The site on this Archease domain-containing protein, from the Parcubacteria group, posed a mixed chemical problem. A helix bearing acidic, hydroxyl and hydrophobic side chains lay beside a stretch of loop and strand with exposed backbone. A binder had to cover the greasy parts while replacing the water it displaced from the polar ones.

Target: MFTLHPAVYNELMEQRFEIIGGDTGTRMRVWGNSVKDLFLNALSGVAAFLKPEILEAEKKEKPIRQKIEVKAVDLNSLLIEFLSESLTQSDIHGALFHAVSFKDFGDNFLKGTLSGFKAGEFANDIKAISDSEVDIKKNPATGMYETILVFDV

Starting minibinder: MREEVDRILDEFGIENPDVRETARELAEKVGVERVYEIAAEPPHNPQTAVAERARALLRYAPEQ

In silico complex, binder last:
């Protein structure tokens, strides 16, 4: 009866993603002021799922940056490829990437730089990001772009 | 052994040099057949099959 309303809680934490389905099955709702912002928030949400204590861990670890370039047939596929490539780069470098700066961004192509830190073990794992529920749409009630992402863990 | 690993990697579309070298090192420790088994696992998402296979190989890297 005496809990913070979800919208108030999200505002206090300043995050634009919400993990749904608890520890055993994971879906993530993500939103943003623009499609590019949605991509940024999706990467942040993936990273937060993998290692919830990002801010504390980043202060103690070696920073790392990695160029990223992906192509896809449409925007929904581009988001999936972007997140999948970010996970691959994490495995290659033993790092957690949680931020991105885009140089080029369109419906079928993006290029930018991932930012993160050398990381040890993660709290969770993502084997793949499913394409089954991705559908980036502008919410007419809020004016924000949003989608659901399904993690195969 | 090295040529056989490269053929497997080509079959599954793995081009990243770091991933390819990790797979070659893995084959030296666990055998080419095991590398093939890892790469041949059905993907969870066919759209990202190459990335999933690369990650599977990276995660089975020999203990260092």
């Amino acid at each position: 009866m005496f809990t913070l309303h979800p919208a108030v809680y999200n505002e206090l934490m300043e995050q634009r993603f919400e993990i749904i389905g608890g520890d055993t099955g994971t879906r993530m709702r993500v939103w943003g002021n623009s499609v590019k912002d949605l991509f940024l928030n999706a990467l942040s949400g993936v990273a937060a799922f993998l290692k919830p204590e990002i801010l504390e861990a980043e202060k103690k670890e070696k920073p790392i940056r990695q160029k990223i370039e992906v192509k896809a047939v449409d925007l929904n596929s581009l988001l999936i490829e972007f997140l999948s490539e970010s996970l691959t780069q994490s495995d290659i470098h033993g790092a957690l990437f949680h931020a991105v700066s885009f140089k080029d961004f369109g419906d079928n192509f993006l290029k930018g730089t991932l930012s993160g830190f050398k990381a040890g073990e993660f709290a969770n794992d993502i084997k793949a990001i499913s394409d089954s529920e991705v559908d980036i749409k502008k919410n007419p009630a809020t004016g924000m772009y949003e989608t659901i992402l399904v993690f195969d863990v | 052994m090295r040529e056989e690993v490269d053929r497997i990697l080509d079959e599954f579309g793995i081009e990243n040099p770091d991933v390819r070298e990790t797979a070659r090192e893995l084959a030296e420790k666990v055998g080419v057949e095991r590398v093939y088994e890892i790469a041949a696992e059905p993907p969870h998402n066919p759209q990202t099959a190459v990335a999933e296979r690369a990650r599977a190989l990276l995660r089975y890297a020999p203990e260092q």

All structures and outcomes here came from computational prediction, not from experiment. Each mutant was built on and compared with the best design so far, called the reference. Changes always name binder residues.

## Mutant 1: H44Y

The binder's loop residue H44 rested against target K127, A128 and D152. Tyrosine here was predicted to diminish binding sharply. No reliable complex emerged, so any explanation is tentative, but the larger ring may have been hard to accommodate.

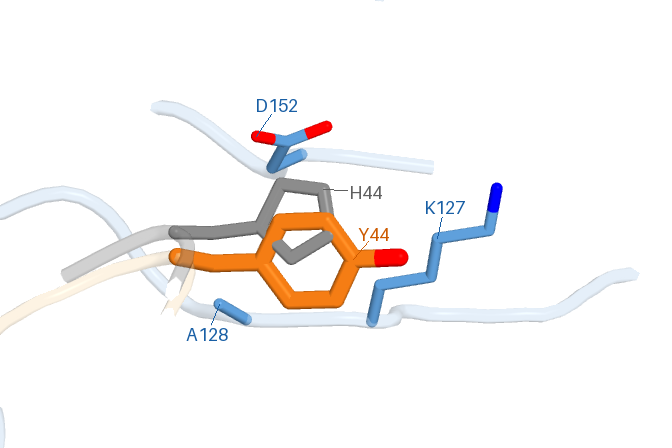
H44Y is overlaid on the reference pose near K127, A128 and D152, with the old side chain gray, the new one orange and target residues blue. In every panel, a dashed line is a polar contact in that particular model; a bond that most other predictions lack is treated as absent in the text.

## Mutant 2: R55K

R55, in the binder's fourth helix, lay along target L87, T88 and D91, formed a salt bridge with D91 and hydrogen-bonded to the I126 backbone. Predicted binding fell steeply with lysine, and the placement became uncertain. Lysine kept the charge but probably could not bridge side chain and backbone as arginine's broad guanidinium group did.

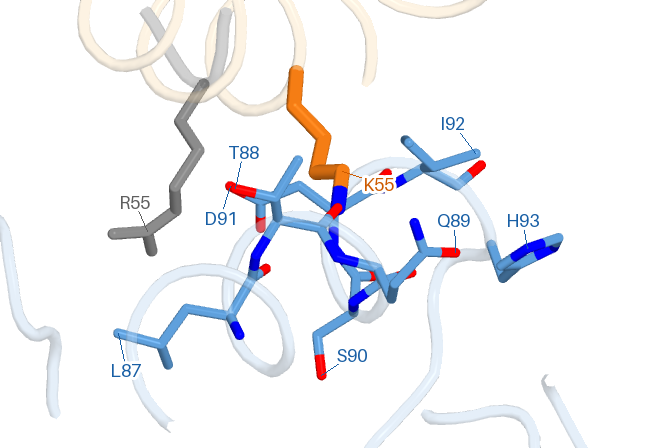
R55K is overlaid on the reference pose near target L87, T88 and D91.

## Mutant 3: H44F+E52D

H44 touched target K127, A128 and D152, while E52, in the fourth helix, also leaned on A128. Together the changes were predicted to diminish binding greatly. No dependable pose remained, and the loss could not be assigned to either the phenyl ring or the shorter acid.

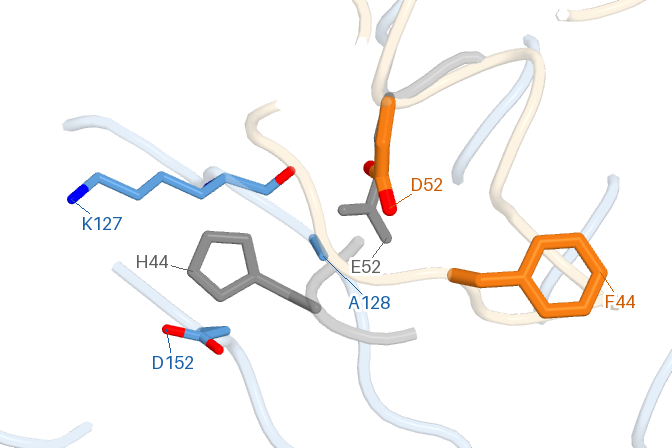
H44F+E52D is overlaid on the reference pose near target K127, A128 and D152.

## Mutant 4: N45G

The binder's N45, in the loop, hydrogen-bonded to the backbone of target I129. Glycine brought a large predicted loss of binding and left the docking unresolved. Removing the amide presumably cost that bond, and may also have loosened the loop.

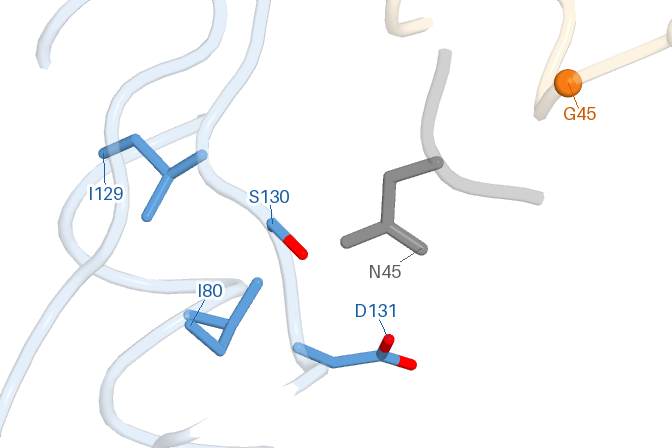
N45G is overlaid on the reference pose near target I80, I129, S130 and D131.

## Mutant 5: R59T

From the fourth helix, R59 contacted target D91 and formed salt bridges with both D91 and D125. Threonine was predicted to diminish binding severely. The complex could not be placed reliably, plausibly because a short, neutral side chain left those acids without their partner.

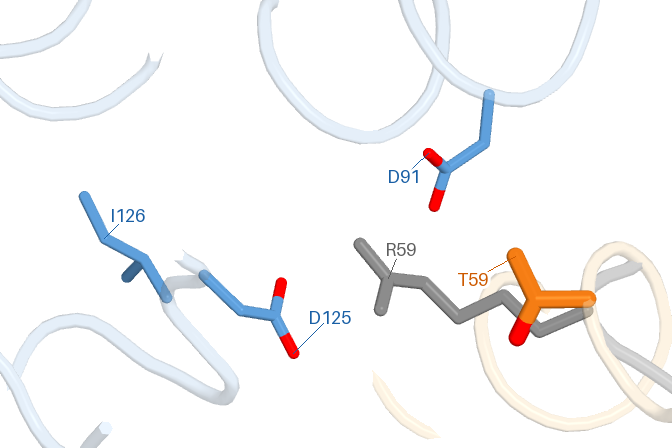
R59T is overlaid on the reference pose near target D91, D125 and I126.

## Mutant 6: Q47E+A51E

The binder's loop residue Q47 sat against target S77, I80 and E81, hydrogen-bonding to E81 and the S77 backbone. A51, in the fourth helix, only grazed S84 and T88. Predicted binding dropped far below the reference, with no trustworthy pose. Repulsion from target E81 and E85 was a likely cause, though neither new glutamate was tested alone.

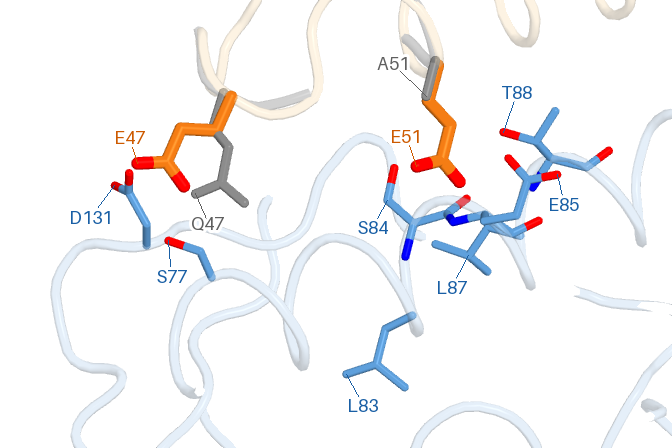
Q47E+A51E is overlaid on the reference pose near target S77, S84, E85 and T88.

## Mutant 7: H44Y+A51N

Here H44, beside target K127, A128 and D152, was replaced together with A51, which had just brushed S84 and T88. The pair was predicted to boost binding greatly and became the reference.

Y44 rested on K127 and A128, while N51 lay against S84 and hydrogen-bonded to S84, E85 and T88. Since H44Y alone had fared badly, N51 made the difference between those mutants, probably because its amide could both donate and accept hydrogen bonds on this polar face. Whether tyrosine helped once N51 was present remained unknown.

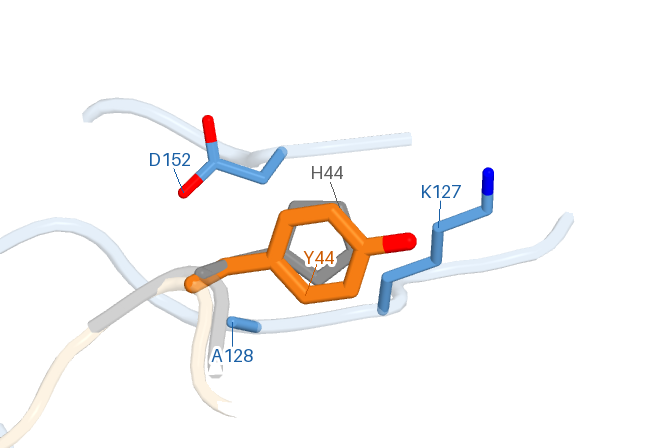
The H44Y change of this mutant is shown beside target K127, A128 and D152.

## Mutant 8: T48N

The binder's T48, in the loop, nestled against target S84. Asparagine was predicted to diminish binding strongly. N48 hydrogen-bonded to S84 and the I129 backbone, but N51 lost its own bond to S84. The amides may have competed for that hydroxyl, so the new bonds came at a neighbour's expense.

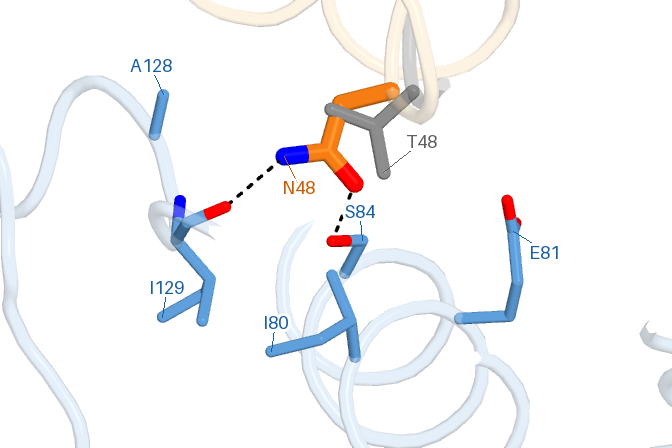
T48N is shown among target I80, E81, S84, A128 and I129.

## Mutant 9: I14L

I14 lay in a binder loop, without lasting contact with the target. Leucine was predicted to boost binding, and the change was carried forward. L14 made no persistent contact either, so the interface did not explain the gain, although better packing within the binder was one possibility.

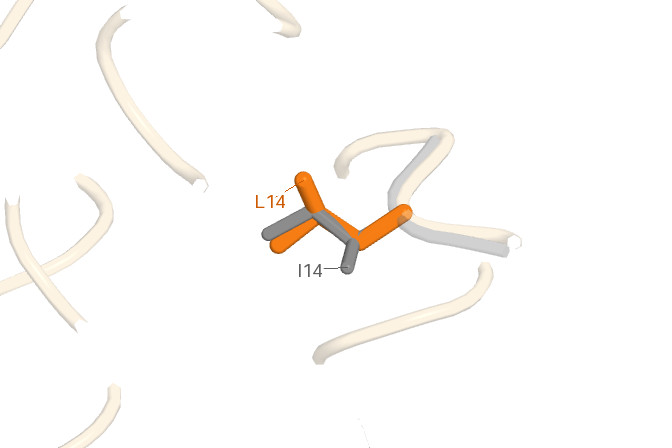
I14L is shown with no target residue close enough to draw.

## Mutant 10: N51T

The binder's N51 was hydrogen-bonding to target S84, E85 and T88. With threonine, predicted binding declined drastically and no convincing arrangement was found. Although polar, threonine is shorter and branched near the backbone, and probably could not reproduce the amide's reach.

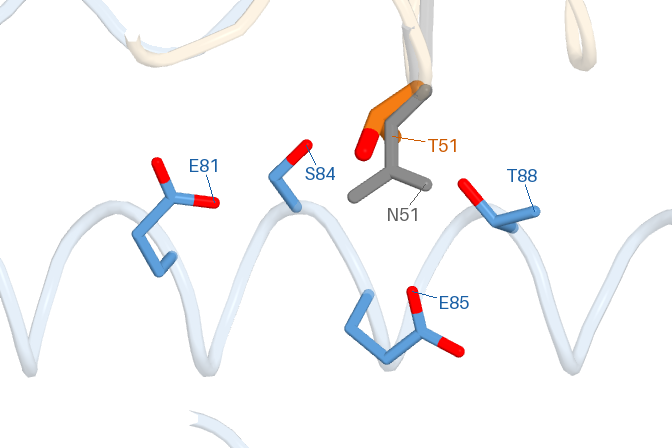
N51T is overlaid on the reference pose near target S84, E85 and T88.

## Mutant 11: R59Y

In this reference, the binder's R59 touched target D91 and formed a salt bridge with D125. A large loss of binding was predicted for tyrosine, and the pose was indeterminate. Alongside R59T, this suggested that length and a hydroxyl could not substitute for positive charge.

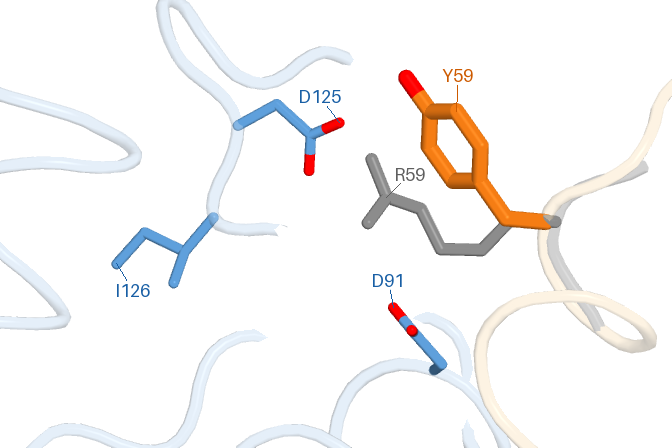
R59Y is overlaid on the reference pose near target D91, D125 and I126.

## Mutant 12: P62R

P62, at the end of the binder's fourth helix, had no stable contact with the target. Arginine was predicted to boost binding, giving a new reference. R62 hydrogen-bonded to the backbone of target D91, and R55 gained a salt bridge to D125, while N51 lost its bond to E85. The long side chain probably helped by extending the interface, though removing proline may also have steadied the helix.

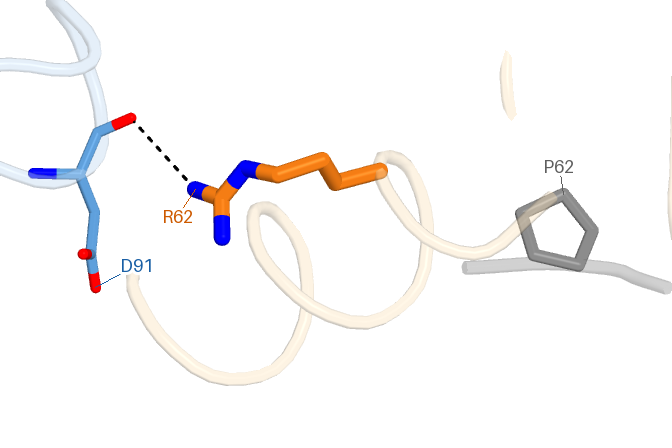
P62R is shown beside target D91, with the old binder overlaid on the new pose.

## Mutant 13: R59K

The binder's R59 now lay against target D91 and formed salt bridges with D91 and D125. Lysine left predicted binding essentially unchanged, and the reference kept arginine. K59 retained only the D125 bridge; elsewhere, N51 regained E85 and R55 lost a bond to the backbone of target K127. Charge seemed to be the main requirement here, though lysine, unlike threonine and tyrosine, was tested with R62 present.

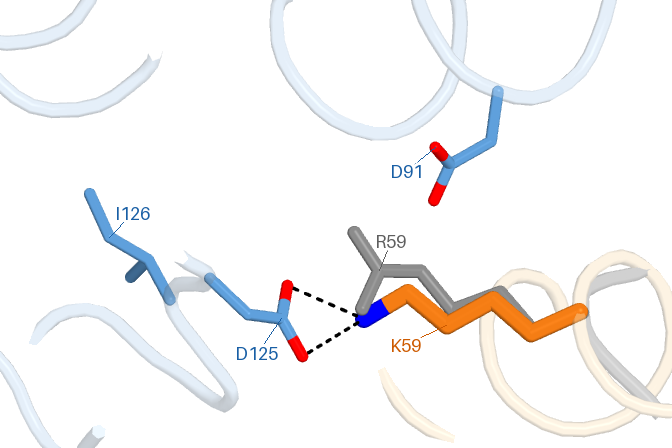
R59K is shown beside target D91, D125 and I126.

## Mutant 14: N45F

The binder's N45 still held the target's I129 backbone through a hydrogen bond. Phenylalanine was predicted to diminish binding. Its ring spread over A128, I129, S130 and D152, and N51 regained E85, but Y44 lost touch with D152 and R55 lost its D125 bridge. Extra contact area apparently did not repay the missing backbone bond and the disturbance nearby.

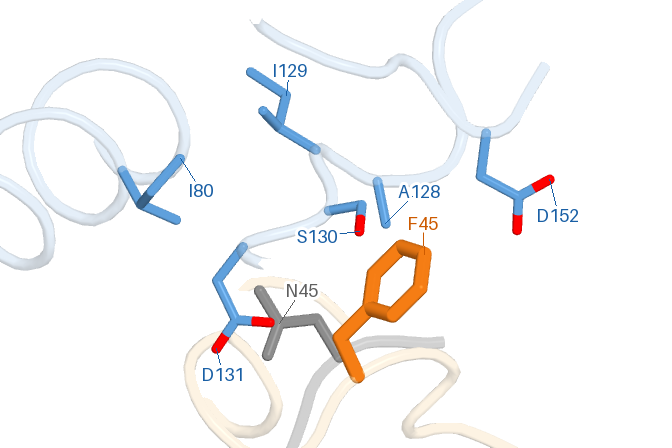
N45F is shown near target A128, I129, S130 and D152.

## Mutant 15: N51L

In the reference, the binder's N51 sat against target S84 and hydrogen-bonded to S84 and T88. Predicted binding suffered heavily with leucine. L51 touched S84, E85 and T88 without hydrogen bonding, and R55 lost its D125 bridge. Because leucine resembles asparagine in shape, the result pointed to the amide's chemistry rather than simple space filling.

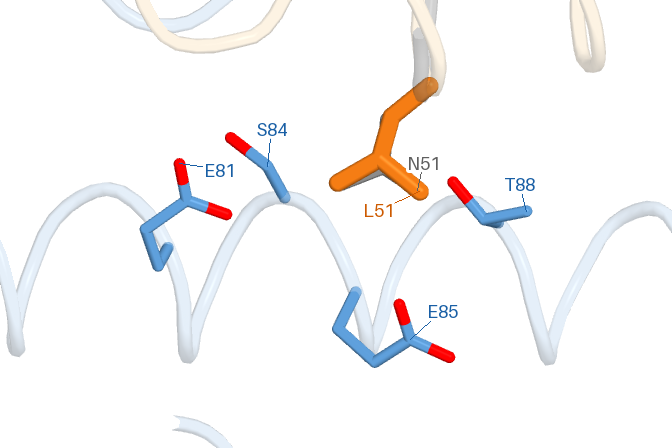
N51L is shown near target S84, E85 and T88.

## Mutant 16: R55A

By now the binder's R55 lay along target L87, T88 and D91, formed salt bridges with D91 and D125, and hydrogen-bonded to the I126 and K127 backbone. Alanine was predicted to diminish binding profoundly. No credible pose survived, consistent with the loss of a central link between the target's helix and its neighbouring loop and strand.

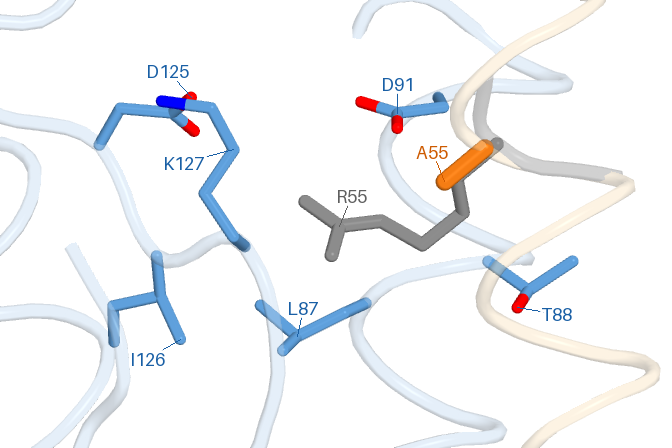
R55A is overlaid on the reference pose near target L87, T88, D91, D125, I126 and K127.

## Mutant 17: L58Y

L58, in the fourth helix, pressed against target D91 and I92. Binding was predicted to diminish with tyrosine. Y58 kept only the I92 contact, and the binder's D18 and V19, in its second helix, lost theirs with I92. The bulkier ring probably crowded those neighbours away.

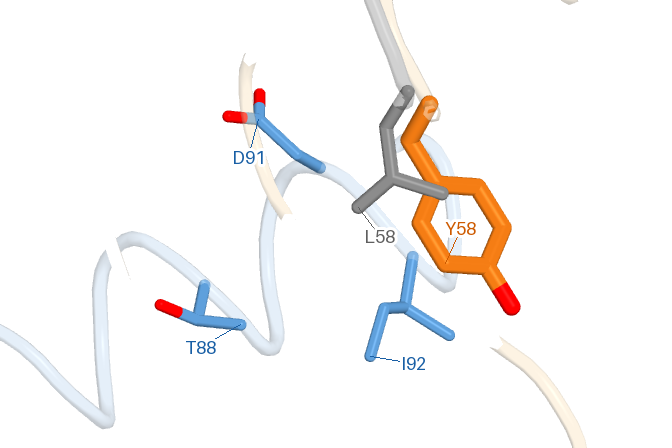
L58Y is shown near target T88, D91 and I92.

## What this target wants from a binder

The best design was mutant 12, carrying I14L+H44Y+A51N+P62R. It had a confidently modelled interface and was predicted to bind far better than the start.

Final design: MREEVDRILDEFGLENPDVRETARELAEKVGVERVYEIAAEPPYNPQTAVNERARALLRYAREQ

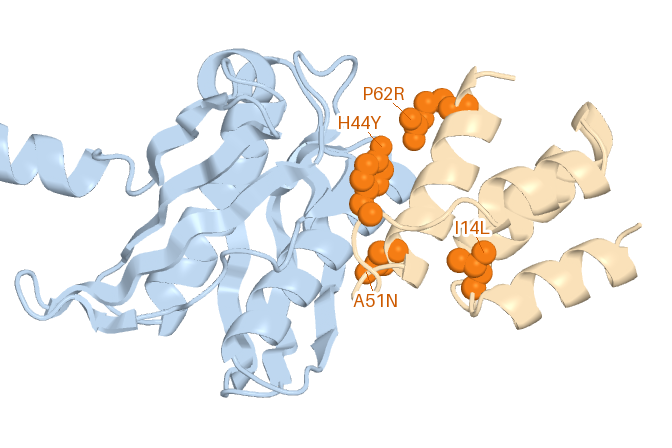
The final complex is shown with the target pale blue, the binder pale orange and the changed side chains as orange spheres.

The predictions favored an interface carried by the binder's fourth helix and the preceding loop. They favored arginine specifically at 55, linking the target's acids and backbone; a positive side chain at 59, facing target D125; and arginine at 62, reaching the D91 backbone. Asparagine was preferred at 51, against target S84 and T88, and at 45, against the I129 backbone.

Threonine at binder position 48 and leucine at 58 fitted better than the replacements tried, and leucine at 14 helped for unclear reasons. The separate contributions of the binder's Y44, Q47 and E52 in this design remained unresolved. The predictions argued against removing positive charge near target D91 and D125, trading hydrogen-bonding amides for hydrophobic bulk, adding a competing amide at S84, crowding I92 and, more tentatively, placing acids opposite E81 and E85.